# Mutations in a minibinder against Csm2

The binder covered a helical surface of archaeal Csm2, a CRISPR system Cms protein, where aromatic and small side chains lay beside charged ones.

Target sequence: MDRRNIVEKIKKDLPDILAGDSKKLVEDAEDLGELLGKEKREGGTGMTTSQIRNIFSEVKKMEFDKYKIELLRPKLAYTAGRHREVLPLQEVLDEAIKEIDDDEGKFDRFKDFFEAIVAYHRKWGKD

Starting binder, 64 residues: MPFNEAVARELDRINERAYRAIDRVEALMAEAIRRGDPEGLERAEREEDRVFERRYRSLDRLLQ

Each step tested a mutation against the parent sequence, meaning the best design up to that point. All structures and binding effects were computed, and none was checked by experiment.

## The binder's termini

Step 1 changed L to Y at position 63, where the helix 2 leucine rested on target P74 and Y78. The calculation disfavored the mutation. Tyrosine kept both partners, so the contacts did not explain the loss, although its hydroxyl may have been costly to bury.

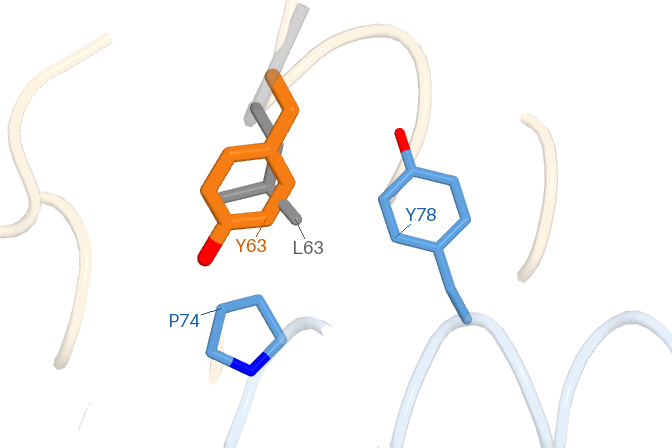
L to Y at position 63 beside P74 and Y78, with the old side chain gray, the new one orange and target residues blue. Dashes in these pictures mark polar contacts in a single prediction; the text counts only contacts that most of the models share.

Step 2 replaced the same leucine, L to F at position 63. Predicted binding was improved, and this design became the parent sequence. Phenylalanine lay against target P74 and Y78, while binder L59 and D60 gained backbone hydrogen bonds to Y78. A ring without a hydroxyl apparently suited this patch.

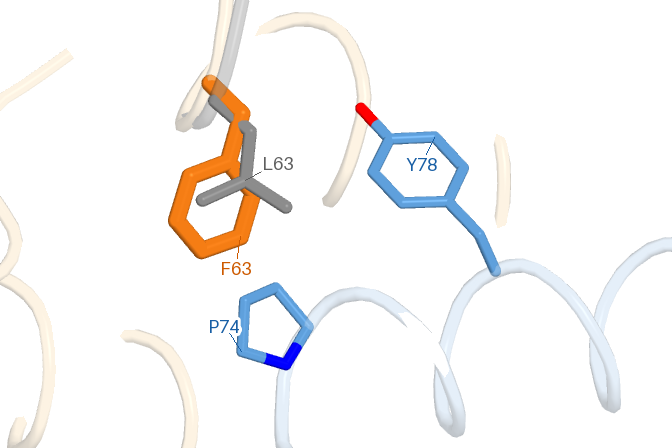
L to F at position 63, with target P74 and Y78.

Step 3 introduced F to K at position 3. This loop phenylalanine touched target Y67, E70, L71, R73 and P74 and formed a backbone hydrogen bond with Y67. The mutation was expected to reduce affinity sharply. Lysine found no stable partner, suggesting that the ring had anchored the loop.

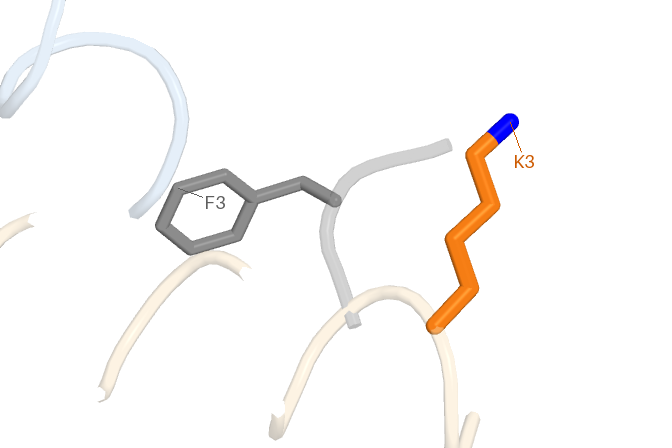
F to K at position 3, with the old binder overlaid on the new pose and no target residue near enough to draw.

## Helix 1 near target R73

Step 4 exchanged A to S at position 8, where alanine only grazed target R73. Predicted binding was essentially unchanged, and the parent sequence was kept. Serine hydrogen-bonded to R73, and binder N15 to target D94, but these bonds may merely have replaced bonds to water.

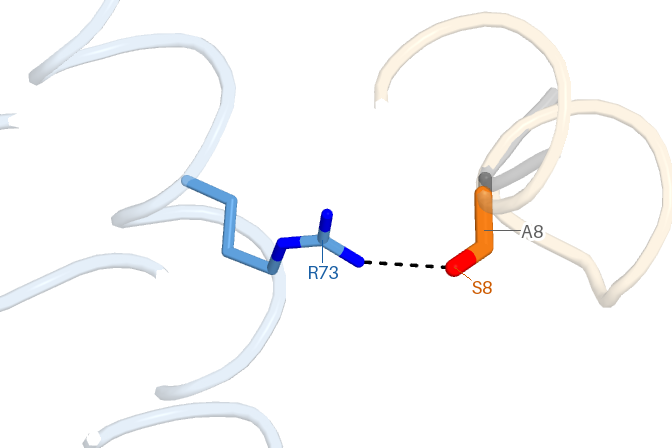
A to S at position 8, with target R73.

In step 5, D to G at position 12 removed an aspartate that formed salt bridges with target R73 and K98 and sat near the like-charged D94. The design was inferior by the score. Glycine made no lasting contact, and the lost bridges, perhaps with a less stable helix, probably outweighed any relief from repulsion.

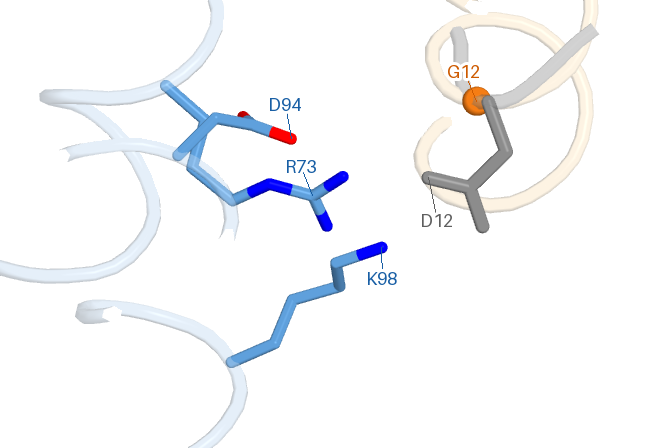
D to G at position 12, with target R73, D94 and K98.

Step 6 made the mutation L to Y at position 11, whose leucine nestled against target R73 and P74. The calculation strongly disfavored it. Tyrosine touched A77 and hydrogen-bonded to Q90, D94 and the R73 backbone, but left P74, and binder F3 lost target Y67 and L71. The larger residue seemed to dislodge the loop anchor.

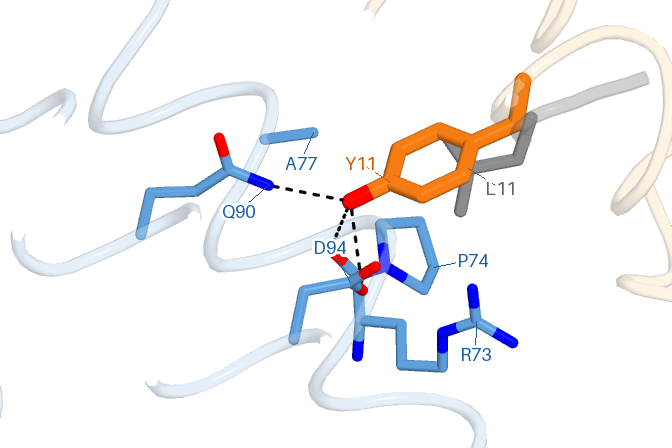
L to Y at position 11, with target R73, P74, A77, Q90 and D94.

## Helix 2 along target P74 to R84

Step 7 tested Y to F at position 56, where tyrosine leaned on target Y78 and R82. The calculation showed no clear preference, so tyrosine stayed. Phenylalanine retained Y78 alone, and binder N15 bonded to target D94. The hydroxyl appeared to contribute little.

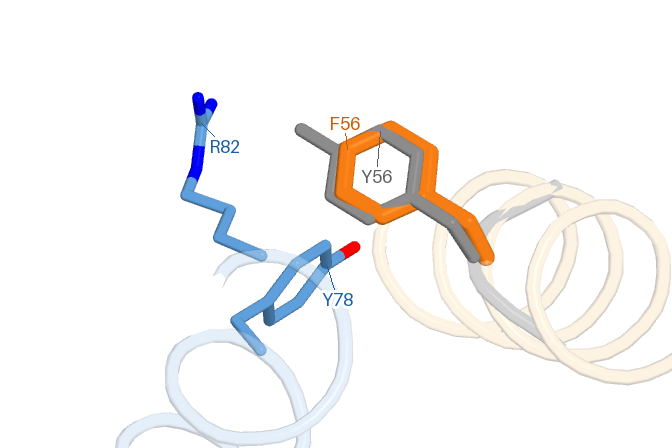
Y to F at position 56, with target Y78 and R82.

Step 8 substituted D to P at position 49, an aspartate in a salt bridge with target R84. Predicted binding stayed about level, and the mutation was not adopted. Proline had no persistent target contact and usually strains helices. Binder E48, which also paired with R84, may have made the bridge dispensable.

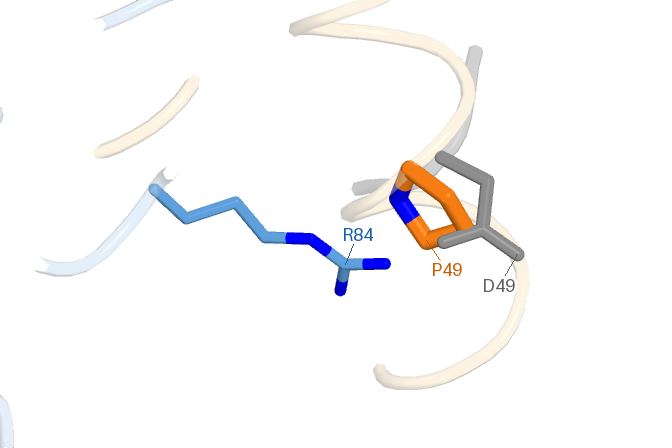
D to P at position 49, with target R84.

Step 9 brought L to R at position 59. The leucine sat against target A77 and Y78, with a backbone hydrogen bond to the latter. The mutation was predicted to diminish binding greatly. No reliable bound arrangement emerged, possibly because this snug, nonpolar site could not hold a long, charged side chain.

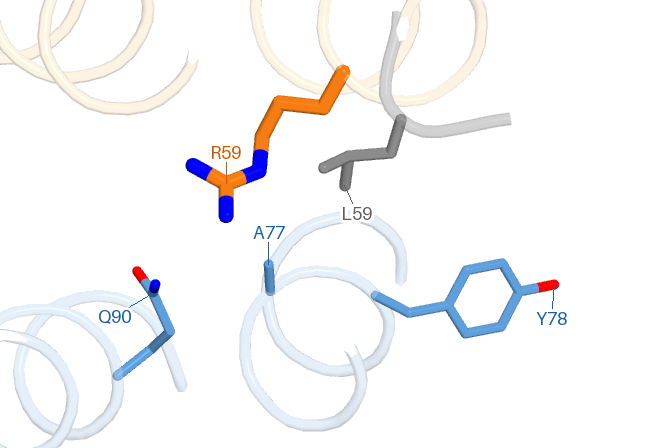
L to R at position 59, with target A77, Y78 and Q90.

Step 10 changed F to L at position 52, where the ring lay along target R84. Predicted binding was reduced. Leucine still touched R84, but presumably lacked the flat aromatic face that stacks well against arginine.

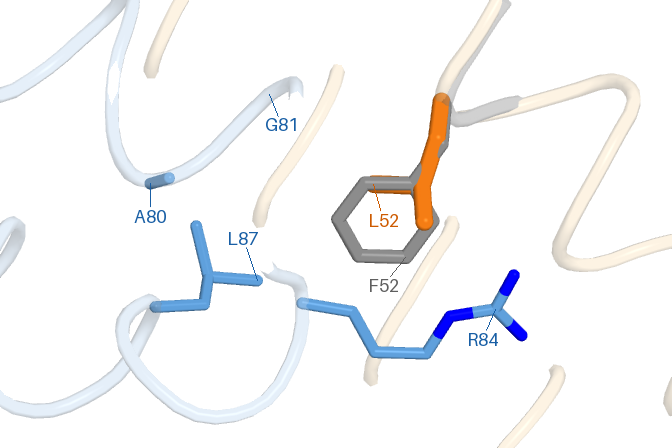
F to L at position 52, with target A80, G81, R84 and L87.

In step 11, F to I at position 63 replaced the ring covering target P74 and Y78. This design was inferior by the score. Isoleucine reached only Y78, and although binder Y56 gained a hydrogen bond to that residue, L59 and D60 lost their backbone bonds to it. A short, branched side chain apparently could not span the patch.

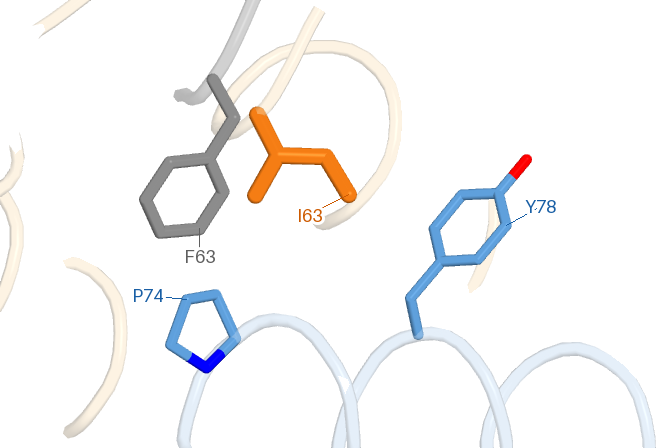
F to I at position 63, with target P74 and Y78.

## The middle of the interface

Step 12 introduced N to W at position 15, where the helix 1 asparagine lightly brushed target R73, A77, Q90 and D94. The mutation was expected to reduce affinity severely. The model gave no trustworthy placement of the binder, so the gap may have been too small for an indole ring.

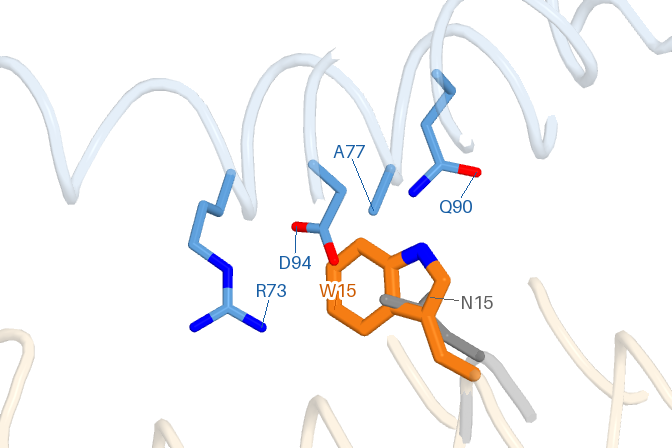
N to W at position 15, with target R73, A77, Q90 and D94.

Step 13 exchanged Y to M at position 56, the tyrosine against target Y78 and R82. The calculation favored the mutation, which entered the parent sequence. Methionine kept both partners and added target G81. Binder F52 also reached G81, and N15 hydrogen-bonded to target D94. The flexible chain probably settled closer to the glycine than either ring tested here.

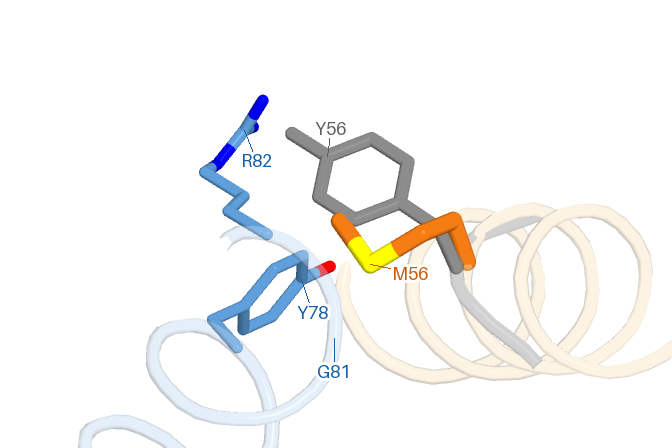
Y to M at position 56, with target Y78, G81 and R82.

Step 14 tested L to N at position 59, replacing the leucine on target A77 and Y78. It was predicted to diminish binding. Asparagine preserved the packing and backbone bond with Y78 but lost A77, suggesting a need for nonpolar bulk. A salt bridge gained between binder D23 and target R3 did not compensate.

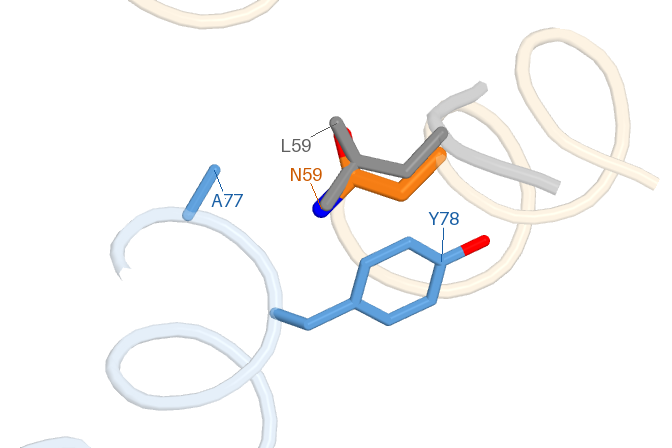
L to N at position 59, with target A77 and Y78.

Step 15 made the mutation D to H at position 60, where aspartate was hydrogen-bonded to target Y78, partly through the backbone. No real shift in affinity was expected, and the parent sequence stood. Histidine packed against Y78 instead, and binder D23 paired with target R3, perhaps making an even trade.

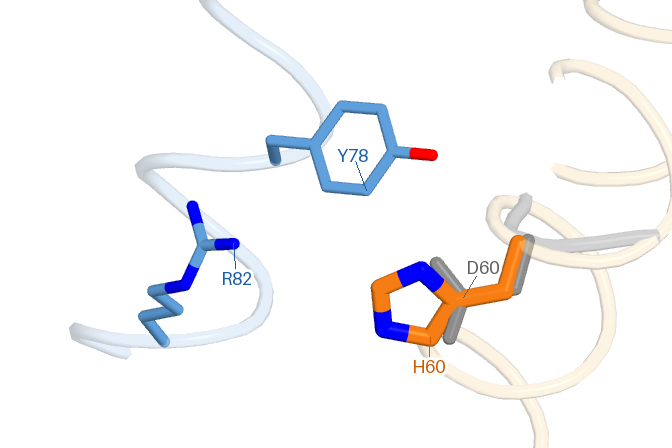
D to H at position 60, with target Y78 and R82.

Step 16 substituted L to V at position 59, again at the contact with target A77 and Y78. Predicted binding was greatly reduced. Valine touched only Y78, while binder D60 lost its bonds to target Y78 and N15 its bond to D94. Nonpolar character evidently needed leucine's reach and shape as well.

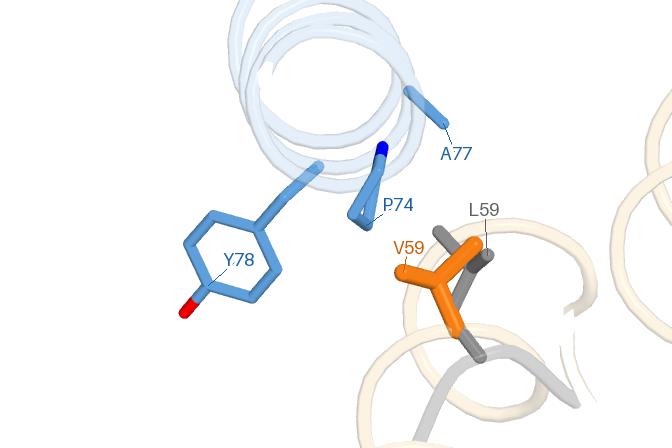
L to V at position 59, with target P74, A77 and Y78.

## Helix 1 away from the interface

Step 17 changed R to E at position 34, an arginine with no regular target partner. Predicted binding was practically unchanged, and the mutation was not retained. Glutamate also stayed clear of the target, which probably explained why reversing the charge mattered so little.

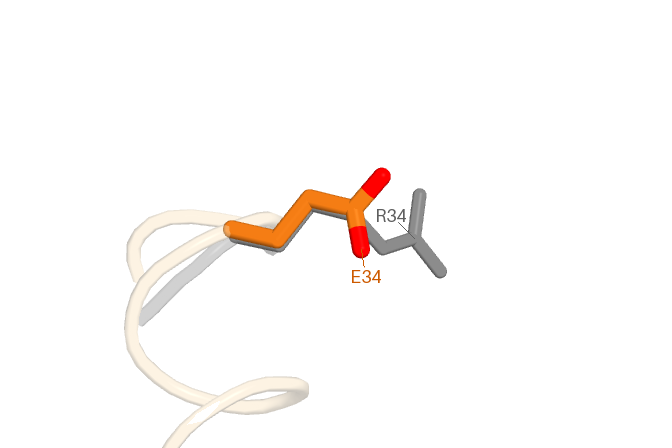
R to E at position 34, with no target residue near enough to draw.

## The interface as a whole

The best design came from step 13 and combined L to F at position 63 with Y to M at position 56. It was far superior to the start by the score, and its interface was modeled with confidence.

Final binder: MPFNEAVARELDRINERAYRAIDRVEALMAEAIRRGDPEGLERAEREEDRVFERRMRSLDRLFQ

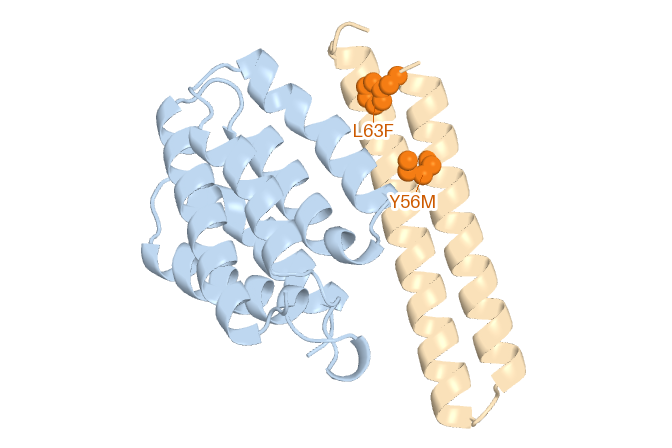
The final complex, with the target pale blue, the binder pale orange and side chains differing from the start as orange spheres.

The predictions favored close, nonpolar coverage of the target stretch from Y67 to R84. On the binder, this meant phenylalanine at position 3 over target Y67 to P74, leucine at 11 against R73 and P74, and leucine at 59 against A77 and Y78. It also meant phenylalanine at 52 along R84, flexible methionine at 56 near G81, and phenylalanine at 63 across P74 and Y78.

Among polar contacts, the calculations supported aspartate at binder position 12, facing target R73 and K98, whereas positions 8, 34, 49 and 60 tolerated the replacements tried. They argued against bulky rings at 11 and 15, lysine at 3, glycine at 12, leucine at 52, tyrosine or isoleucine at 63, and charged, polar or shorter residues at 59. Extra hydrogen bonds brought no predicted gain when they came at the cost of nonpolar packing.